# Designing an antibody Fv against a RelE/ParE family toxin

The target is a bacterial type II toxin-antitoxin system RelE/ParE family toxin: MHFKDSKAQLFWLSLGSKQGLYPGIARILMRKLRMLDAARQLYDLREPPGNKFKALHGDRRGQFSIRVNAQYRICFNWSEEGARNIEVLDYHH

The starting Fv, numbered sequentially along each chain: VH: EVQLVESGGGLVQPGGSLRLSCAASGFTFIDYEIHWVRQAPGKGLEWVAGISPVMSETYYADSVKGRFTISADTSKNTAYLQMNSLRAEDTAVYYCARGDYLSNNQLAYWGQGTLVTVSS VL: DIQMTQSPSSLSASVGDRVTITCRASQFVSNSKLAWYQQKPGKAPKLLIYGASNLQSGVPSRFSGSGSGTDFTLTISSLQPEDFATYYCQQAYSNPLTFGQGTKVEIK

The two are predicted to dock like this:
Amino acid sequence: MHFKDSKAQLFWLSLGSKQGLYPGIARILMRKLRMLDAARQLYDLREPPGNKFKALHGDRRGQFSIRVNAQYRICFNWSEEGARNIEVLDYHH
Amino acid sequence: EVQLVESGGGLVQPGGSLRLSCAASGFTFIDYEIHWVRQAPGKGLEWVAGISPVMSETYYADSVKGRFTISADTSKNTAYLQMNSLRAEDTAVYYCARGDYLSNNQLAYWGQGTLVTVSS
Amino acid sequence: DIQMTQSPSSLSASVGDRVTITCRASQFVSNSKLAWYQQKPGKAPKLLIYGASNLQSGVPSRFSGSGSGTDFTLTISSLQPEDFATYYCQQAYSNPLTFGQGTKVEIK
């Protein structure tokens, strides 16, 4: 997995143990990152429906996202090597 | 190696129909958008249609809406452009193309093109 | 729809010359969604520049891109015989995807 977001990279490399980086969502975020790592093709991320898998627009056209919760999403590019340029985005407000 | 090969071009009368094919290989077909871009003789490039199999979405230029239908058969790794009610202004070389994340999903891979001629 | 207007429509230049082609968008285009293509007669377009200024793999370093917002530029620092072609800018910021009308570069 390739990260653009250094905070998310640190969290991932710690195997989710640095829970203070993402207070209140560490377990869910780690689960979603594991789904991203395990996906063999982009299509796999359409399941489960709670992922709310979508293609992004405008500046992020060509990128995709999956839902962490009502406030957070994971944004990424997709390649034959899997997810790249991973960011954890805060959609608060 | 990513490859895209167009076929199905030819001579057709105005009001007629043709179906173009874009046979793809060397990548996970369902994961990528496929686009059709055309070029009339001596003219510039015009985007025509796109399909995202993963999102189950299709997109069309206003000039072809209602007349052209893009589709994909993922079991055959092939995209199609069904062209109906053809007009003289649809005469062009038709390219299929695919994006790449390394180029911000811009069209890095192109087929050789197939010529469509609409003439009485 | 975002209209892309290139200037000039054609030019002639000598080997070794610096060539500049401009592209103007009718409305804002994010740099990450502006591309330049080269097309030689009888061939499919080839991606040269993505994200306004990033060189596609395998493209010679004499090509460069710049600009932002509505005004973008492709520069060839030292024109070579193999650079005679037509060049297109293209936006992928919003549908429909649109190309400039093209700039034909002829070598003297």

Every structure and binding outcome here is predicted, and none has been measured.

## The heavy-chain loops

The first design carries heavy Y101F in CDR-H3, where the tyrosine only grazes target N77 and W78. Introduced into the binder, Y101F gives a lower predicted affinity, and the starting design remains the incumbent, the best so far. The mutant cannot be placed reliably on the target. Only a hydroxyl is removed, so that group may matter, although the tyrosine's faint contacts do not show why.

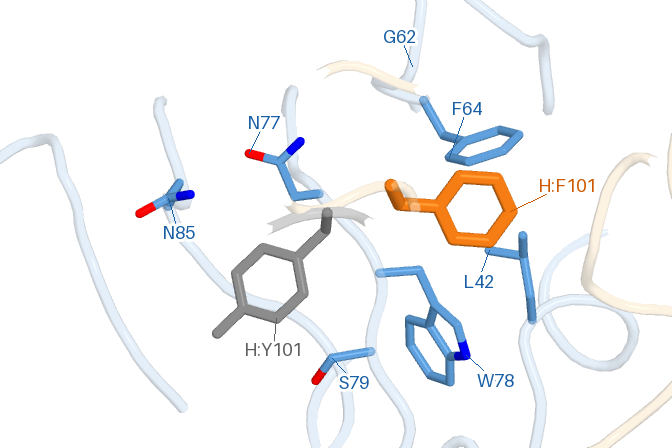
Heavy Y101F near target L42, F64, N77 and W78, with the old side chain gray, the new one orange and target residues blue. The close-ups each come from a single predicted structure, whose polar contacts are dashed; only those that persist from model to model count as bonds in the text.

Heavy N105R replaces a CDR-H3 asparagine that brushes target R61 and G62. Following this mutation, predicted binding is reduced. No dependable binding mode emerges, perhaps because a long, positive side chain is unwelcome beside the target's own arginine.

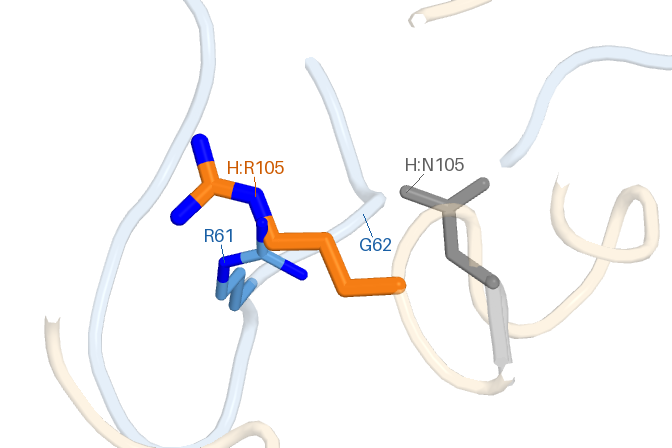
Heavy N105R, laid onto the earlier design's pose, beside target R61 and G62.

The next design pairs heavy I30R with heavy Y101R. I30, in CDR-H1, rests against target Y43, while Y101 lightly meets target N77 and W78. Together they make predicted binding much weaker. The model finds no trustworthy arrangement. Burying charge against hydrophobic surface could be costly at either site, but the two effects cannot be separated.

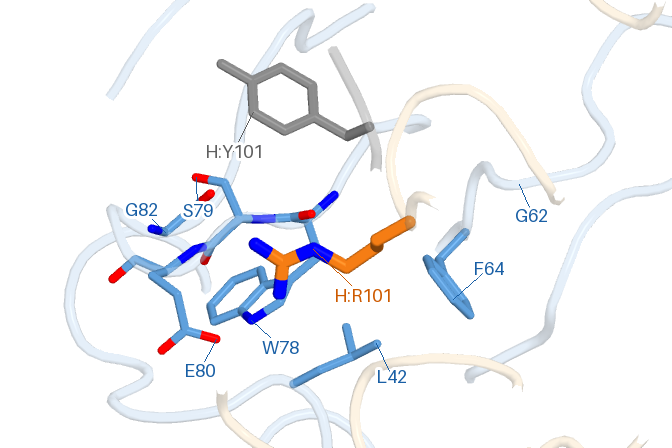
Heavy Y101R, laid onto the earlier design's pose, near target L42, F64, W78 and E80.

Heavy M55E changes a CDR-H2 methionine that lies across target F53, K54 and A55. Where this mutation is made, predicted affinity falls steeply. The complex becomes uncertain. Target K54 might seem a partner for glutamate, but the patch probably needs methionine's flexible, nonpolar chain, and a carboxylate would give up water to sit there.

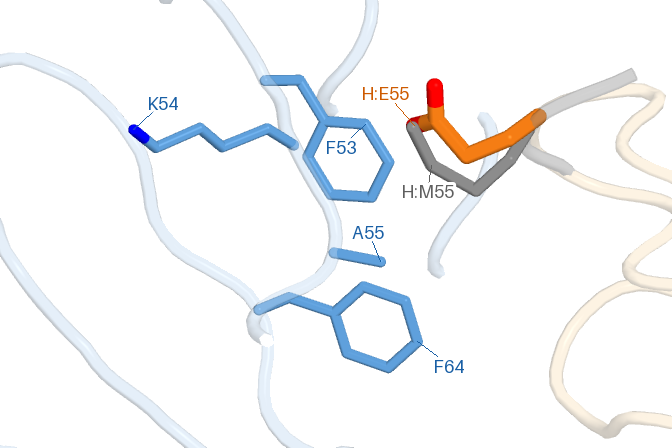
Heavy M55E, laid onto the earlier design's pose, with target F53, K54, A55 and F64.

Next door, heavy S56A removes the hydroxyl from a serine that just reaches target R46. Introduced into the binder, it leaves predicted affinity about the same, and the incumbent stays. Alanine makes no lasting contact with the target, suggesting that the serine contributes little.

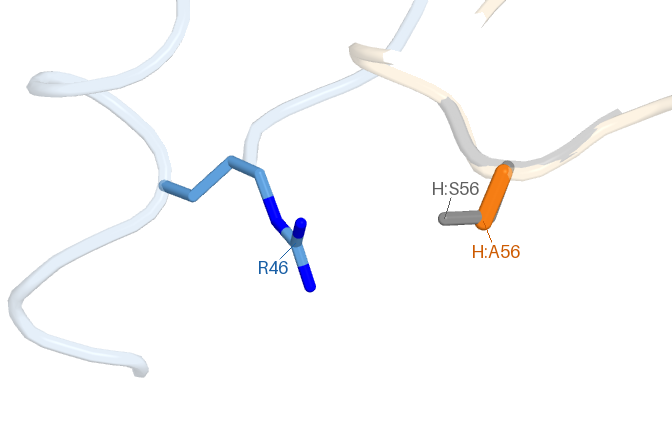
Heavy S56A beside target R46.

## The target's G58 to G62 loop and its surroundings

One design combines heavy F27Y in CDR-H1 with light Y93H in CDR-L3. Heavy F27 skims target E80, and light Y93 lies against target G58. Following the two mutations, predicted binding is greatly reduced. The binder has no reliable placement, and this design alone cannot tell us which mutation is responsible.

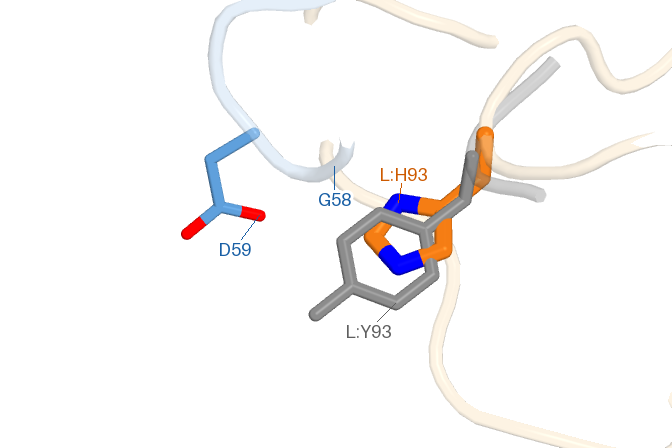
Light Y93H near target G58 and D59.

Heavy N104D puts a negative charge on a CDR-H3 residue that has only a glancing contact with target R61. It makes predicted binding much stronger, and this design becomes the incumbent. The aspartate itself merely grazes target R61 and G62. Elsewhere, heavy M55 gains contact with target F64 and heavy Y101 with target L42, although heavy D31 now sits near the like-charged target E80. Attraction toward R61 may help seat the loop, since charges can act without close contact.

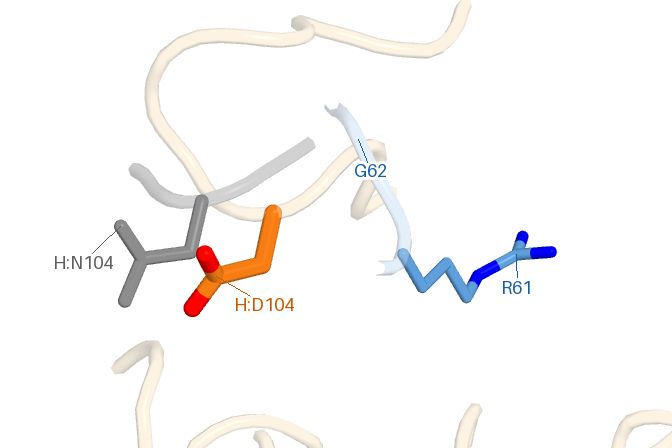
Heavy N104D beside target R61 and G62.

Light Y93H is now tested alone on the new incumbent, where the tyrosine still covers target G58. With this mutation, predicted affinity drops sharply. Histidine only brushes target G58 and D59. Heavy Y101 also loses target L42, light A92 loses target R61, and heavy D31 moves away from target E80. Glycine leaves the backbone exposed, and tyrosine's broad ring probably covers it in a way that steadies the wider interface.

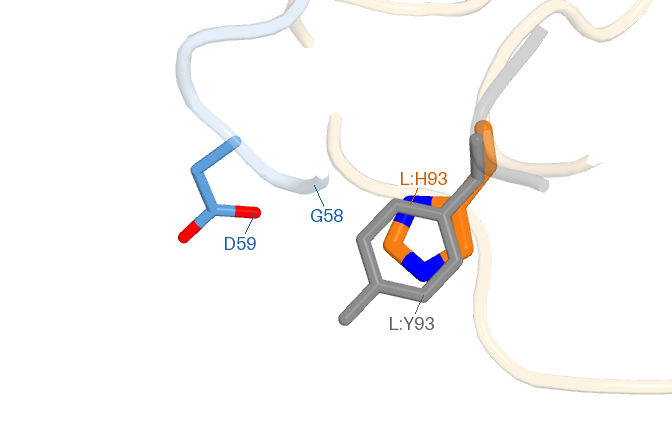
Light Y93H with target G58 and D59.

Heavy S56F and light A92T come together, replacing a serine at the edge of target R46 and an alanine nestled against target R61. Introduced into the binder, they give a much lower predicted affinity. The phenylalanine meets target Y43 and R46, and the threonine's backbone hydrogen-bonds to R61. Heavy E33 gains a salt bridge to R61, and light Y93 reaches target D59. However, heavy Y101 loses target L42 and heavy L102 loses target N77. Added bulk at either site may shift CDR-H3 out of place, which shows that new contacts need not mean a better fit.

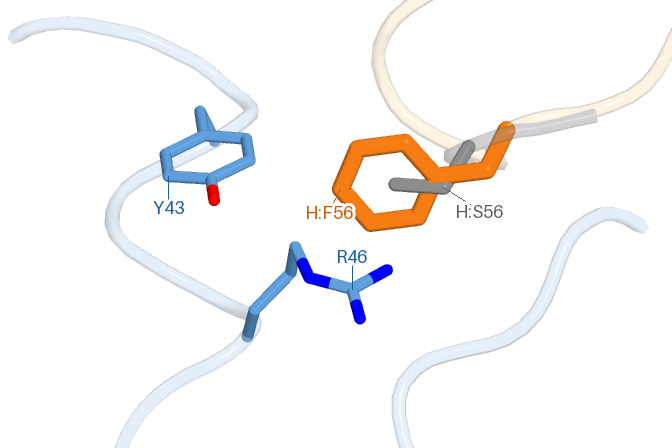
Heavy S56F with target Y43 and R46.

Light Y93N exchanges the ring over target G58 for a small amide. Following this mutation, predicted binding is greatly reduced. No convincing complex is found. As with histidine, a smaller, more polar residue seems unable to replace tyrosine's flat surface.

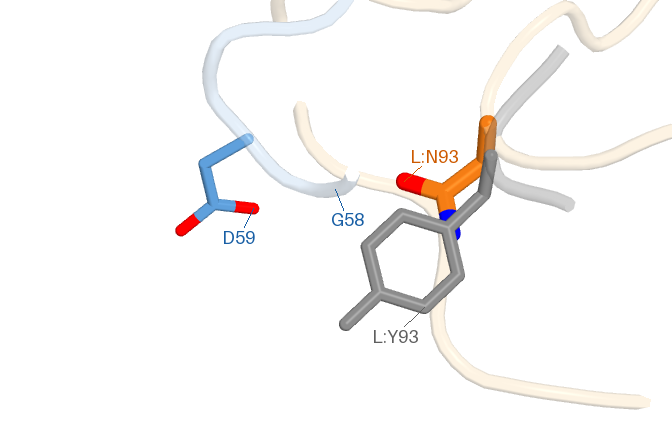
Light Y93N near target G58 and D59.

Light K33E reverses a charge in CDR-L1. The lysine lies along target G58, D59 and R61, hydrogen-bonding to the backbone of the last two. The mutation makes predicted binding much weaker. The binder's position becomes uncertain. Glutamate cannot donate those hydrogen bonds and may be repelled by target D59, despite the nearby arginine.

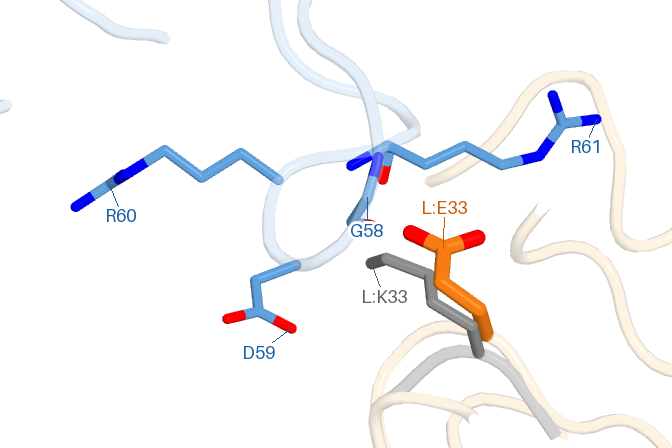
Light K33E, laid onto the earlier design's pose, beside target G58, D59, R60 and R61.

## CDR-H3 and the pocket by target W78

Heavy Y101S shortens a residue that, in the incumbent, sits among target L42, G62, F64 and W78 and hydrogen-bonds to target N77 through its backbone. Where this mutation is made, predicted affinity declines. Serine keeps the backbone bond and the contact with W78, and adds hydrogen bonds to N77 and the backbones of G62 and W78. Yet it reaches neither L42 nor F64, while heavy M55 loses target F64 and heavy L102 loses target S79. The polar contacts apparently repay only part of the lost packing.

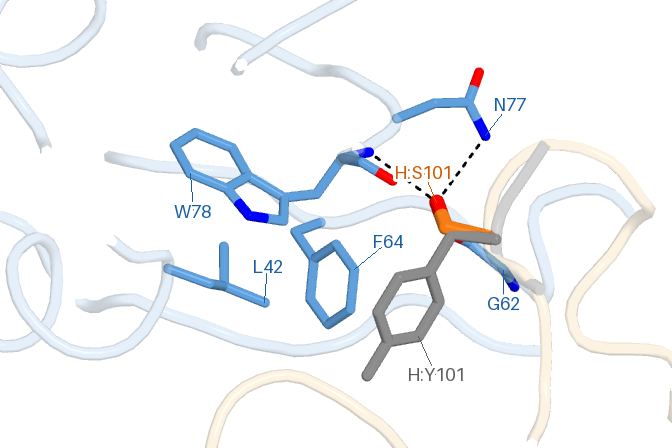
Heavy Y101S among target L42, G62, F64, N77 and W78.

Heavy Y101I puts a branched, nonpolar side chain in the same pocket. Introduced into the binder, it gives a much lower predicted affinity. Isoleucine lies against target N77, W78 and S79, without the tyrosine's backbone hydrogen bond or its reach to L42, G62 and F64. Heavy D31 gains target W78 and heavy E33 bridges to target R61, but heavy T28 loses target Q41 and heavy M55 loses F64. Taken with phenylalanine and serine, this suggests that the site favors both a ring and a hydroxyl.

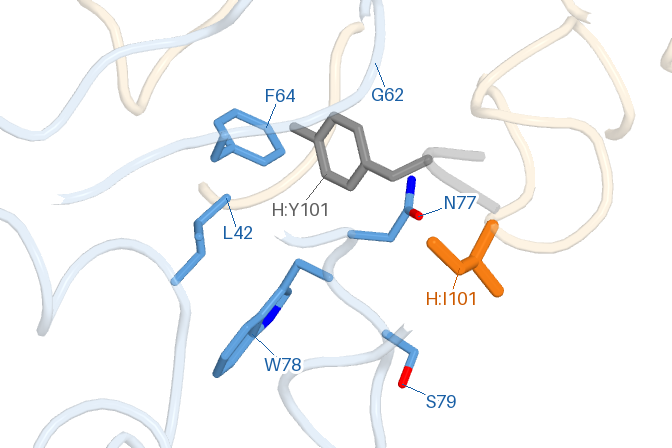
Heavy Y101I among target L42, F64, N77, W78 and S79.

## Around the target's arginines

Light K33Q substitutes a neutral amide for the lysine that runs along target G58, D59 and R61 and bonds to that loop's backbone. Following this mutation, predicted binding is enhanced, and the design becomes the incumbent, retaining heavy N104D. Glutamine hydrogen-bonds to the backbone of G58 and leans against R61. This loop carries both charges, so a neutral donor plausibly avoids lysine's repulsion from R61 as well as glutamate's from D59.

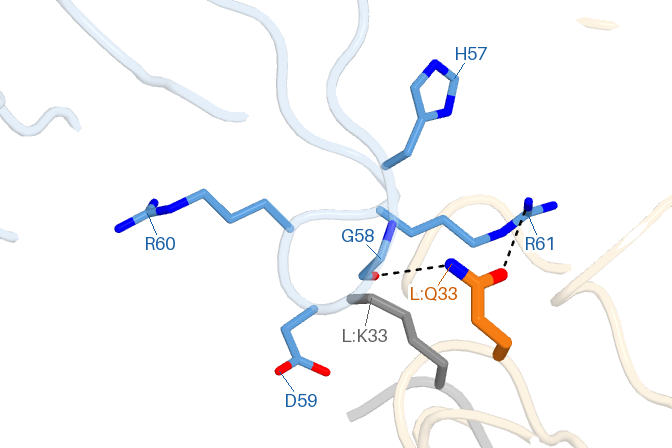
Light K33Q beside target G58, D59, R60 and R61.

Heavy S103I is paired with light A92S. The CDR-H3 serine has no persistent contact with the target, while the CDR-L3 alanine touches target R61. The pair makes predicted binding stronger, and both mutations join the incumbent. Isoleucine also stays clear of the target, and the new serine rests against R61 as alanine did. These contacts do not explain the gain, and neither mutation can be credited alone.

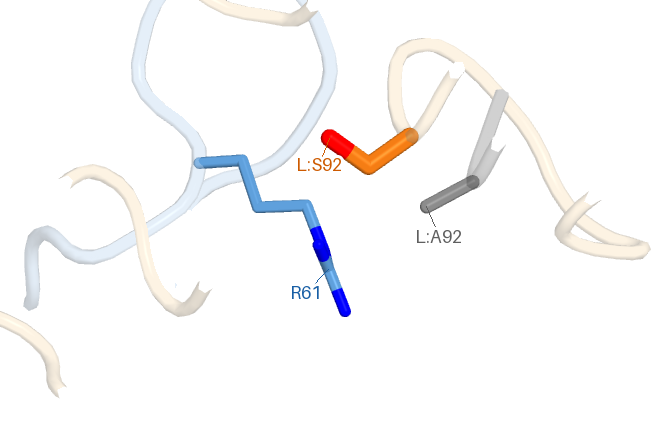
Light A92S beside target R61.

Heavy S56D offers a negative charge to target R46, with which the incumbent's serine forms a hydrogen bond. Where this mutation is made, predicted affinity is roughly preserved, and the incumbent stays. Aspartate only skims R46 and forms no salt bridge. As the alanine result also suggests, this contact seems to matter little.

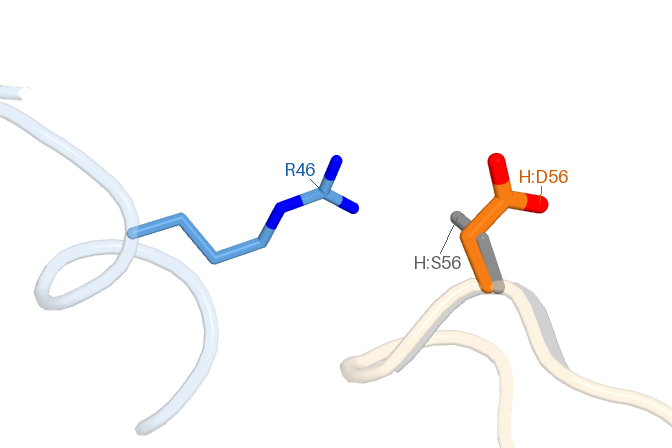
Heavy S56D beside target R46.

## What this target wants from a binder

The best design carries heavy S103I and N104D with light K33Q and A92S. Its interface is modelled with confidence, and it is predicted to bind much more strongly than the starting Fv.

Its sequence is: VH: EVQLVESGGGLVQPGGSLRLSCAASGFTFIDYEIHWVRQAPGKGLEWVAGISPVMSETYYADSVKGRFTISADTSKNTAYLQMNSLRAEDTAVYYCARGDYLIDNQLAYWGQGTLVTVSS VL: DIQMTQSPSSLSASVGDRVTITCRASQFVSNSQLAWYQQKPGKAPKLLIYGASNLQSGVPSRFSGSGSGTDFTLTISSLQPEDFATYYCQQSYSNPLTFGQGTKVEIK

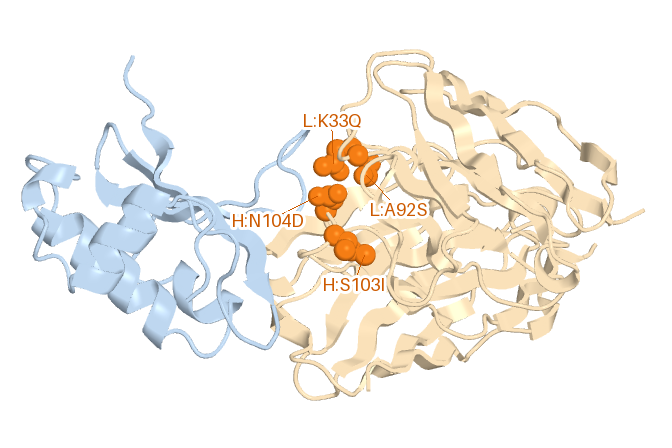
The whole final complex, with the target pale blue, the binder pale orange and side chains that differ from the start as orange spheres.

The predictions favor three packing anchors. Tyrosine at heavy 101 fills the pocket of target L42, G62, F64 and W78, methionine at heavy 55 spans target F53 to A55 and F64, and tyrosine at light 93 covers target G58. Every tested replacement at these positions lowers predicted binding, so smaller rings, branched or short side chains and buried charges are poor bets.

Around target R61, the predictions favor carefully placed charge: aspartate at heavy 104, alongside the salt bridge from heavy E33, but a neutral hydrogen-bond donor at light 33. Arginine at heavy 105 and glutamate at light 33 are disfavored. Heavy I103 and light S92 are supported only as a pair. Heavy 56 tolerates serine, alanine or aspartate, whereas phenylalanine there combined with threonine at light 92 is disfavored.

Heavy T28, I30, D31, Y32 and V54 complete the modelled interface against target Q41 to Y43, R46, F53 and E80, and heavy L102 lies against target N77, S79 and R84. None was mutated alone, so their preferences remain open.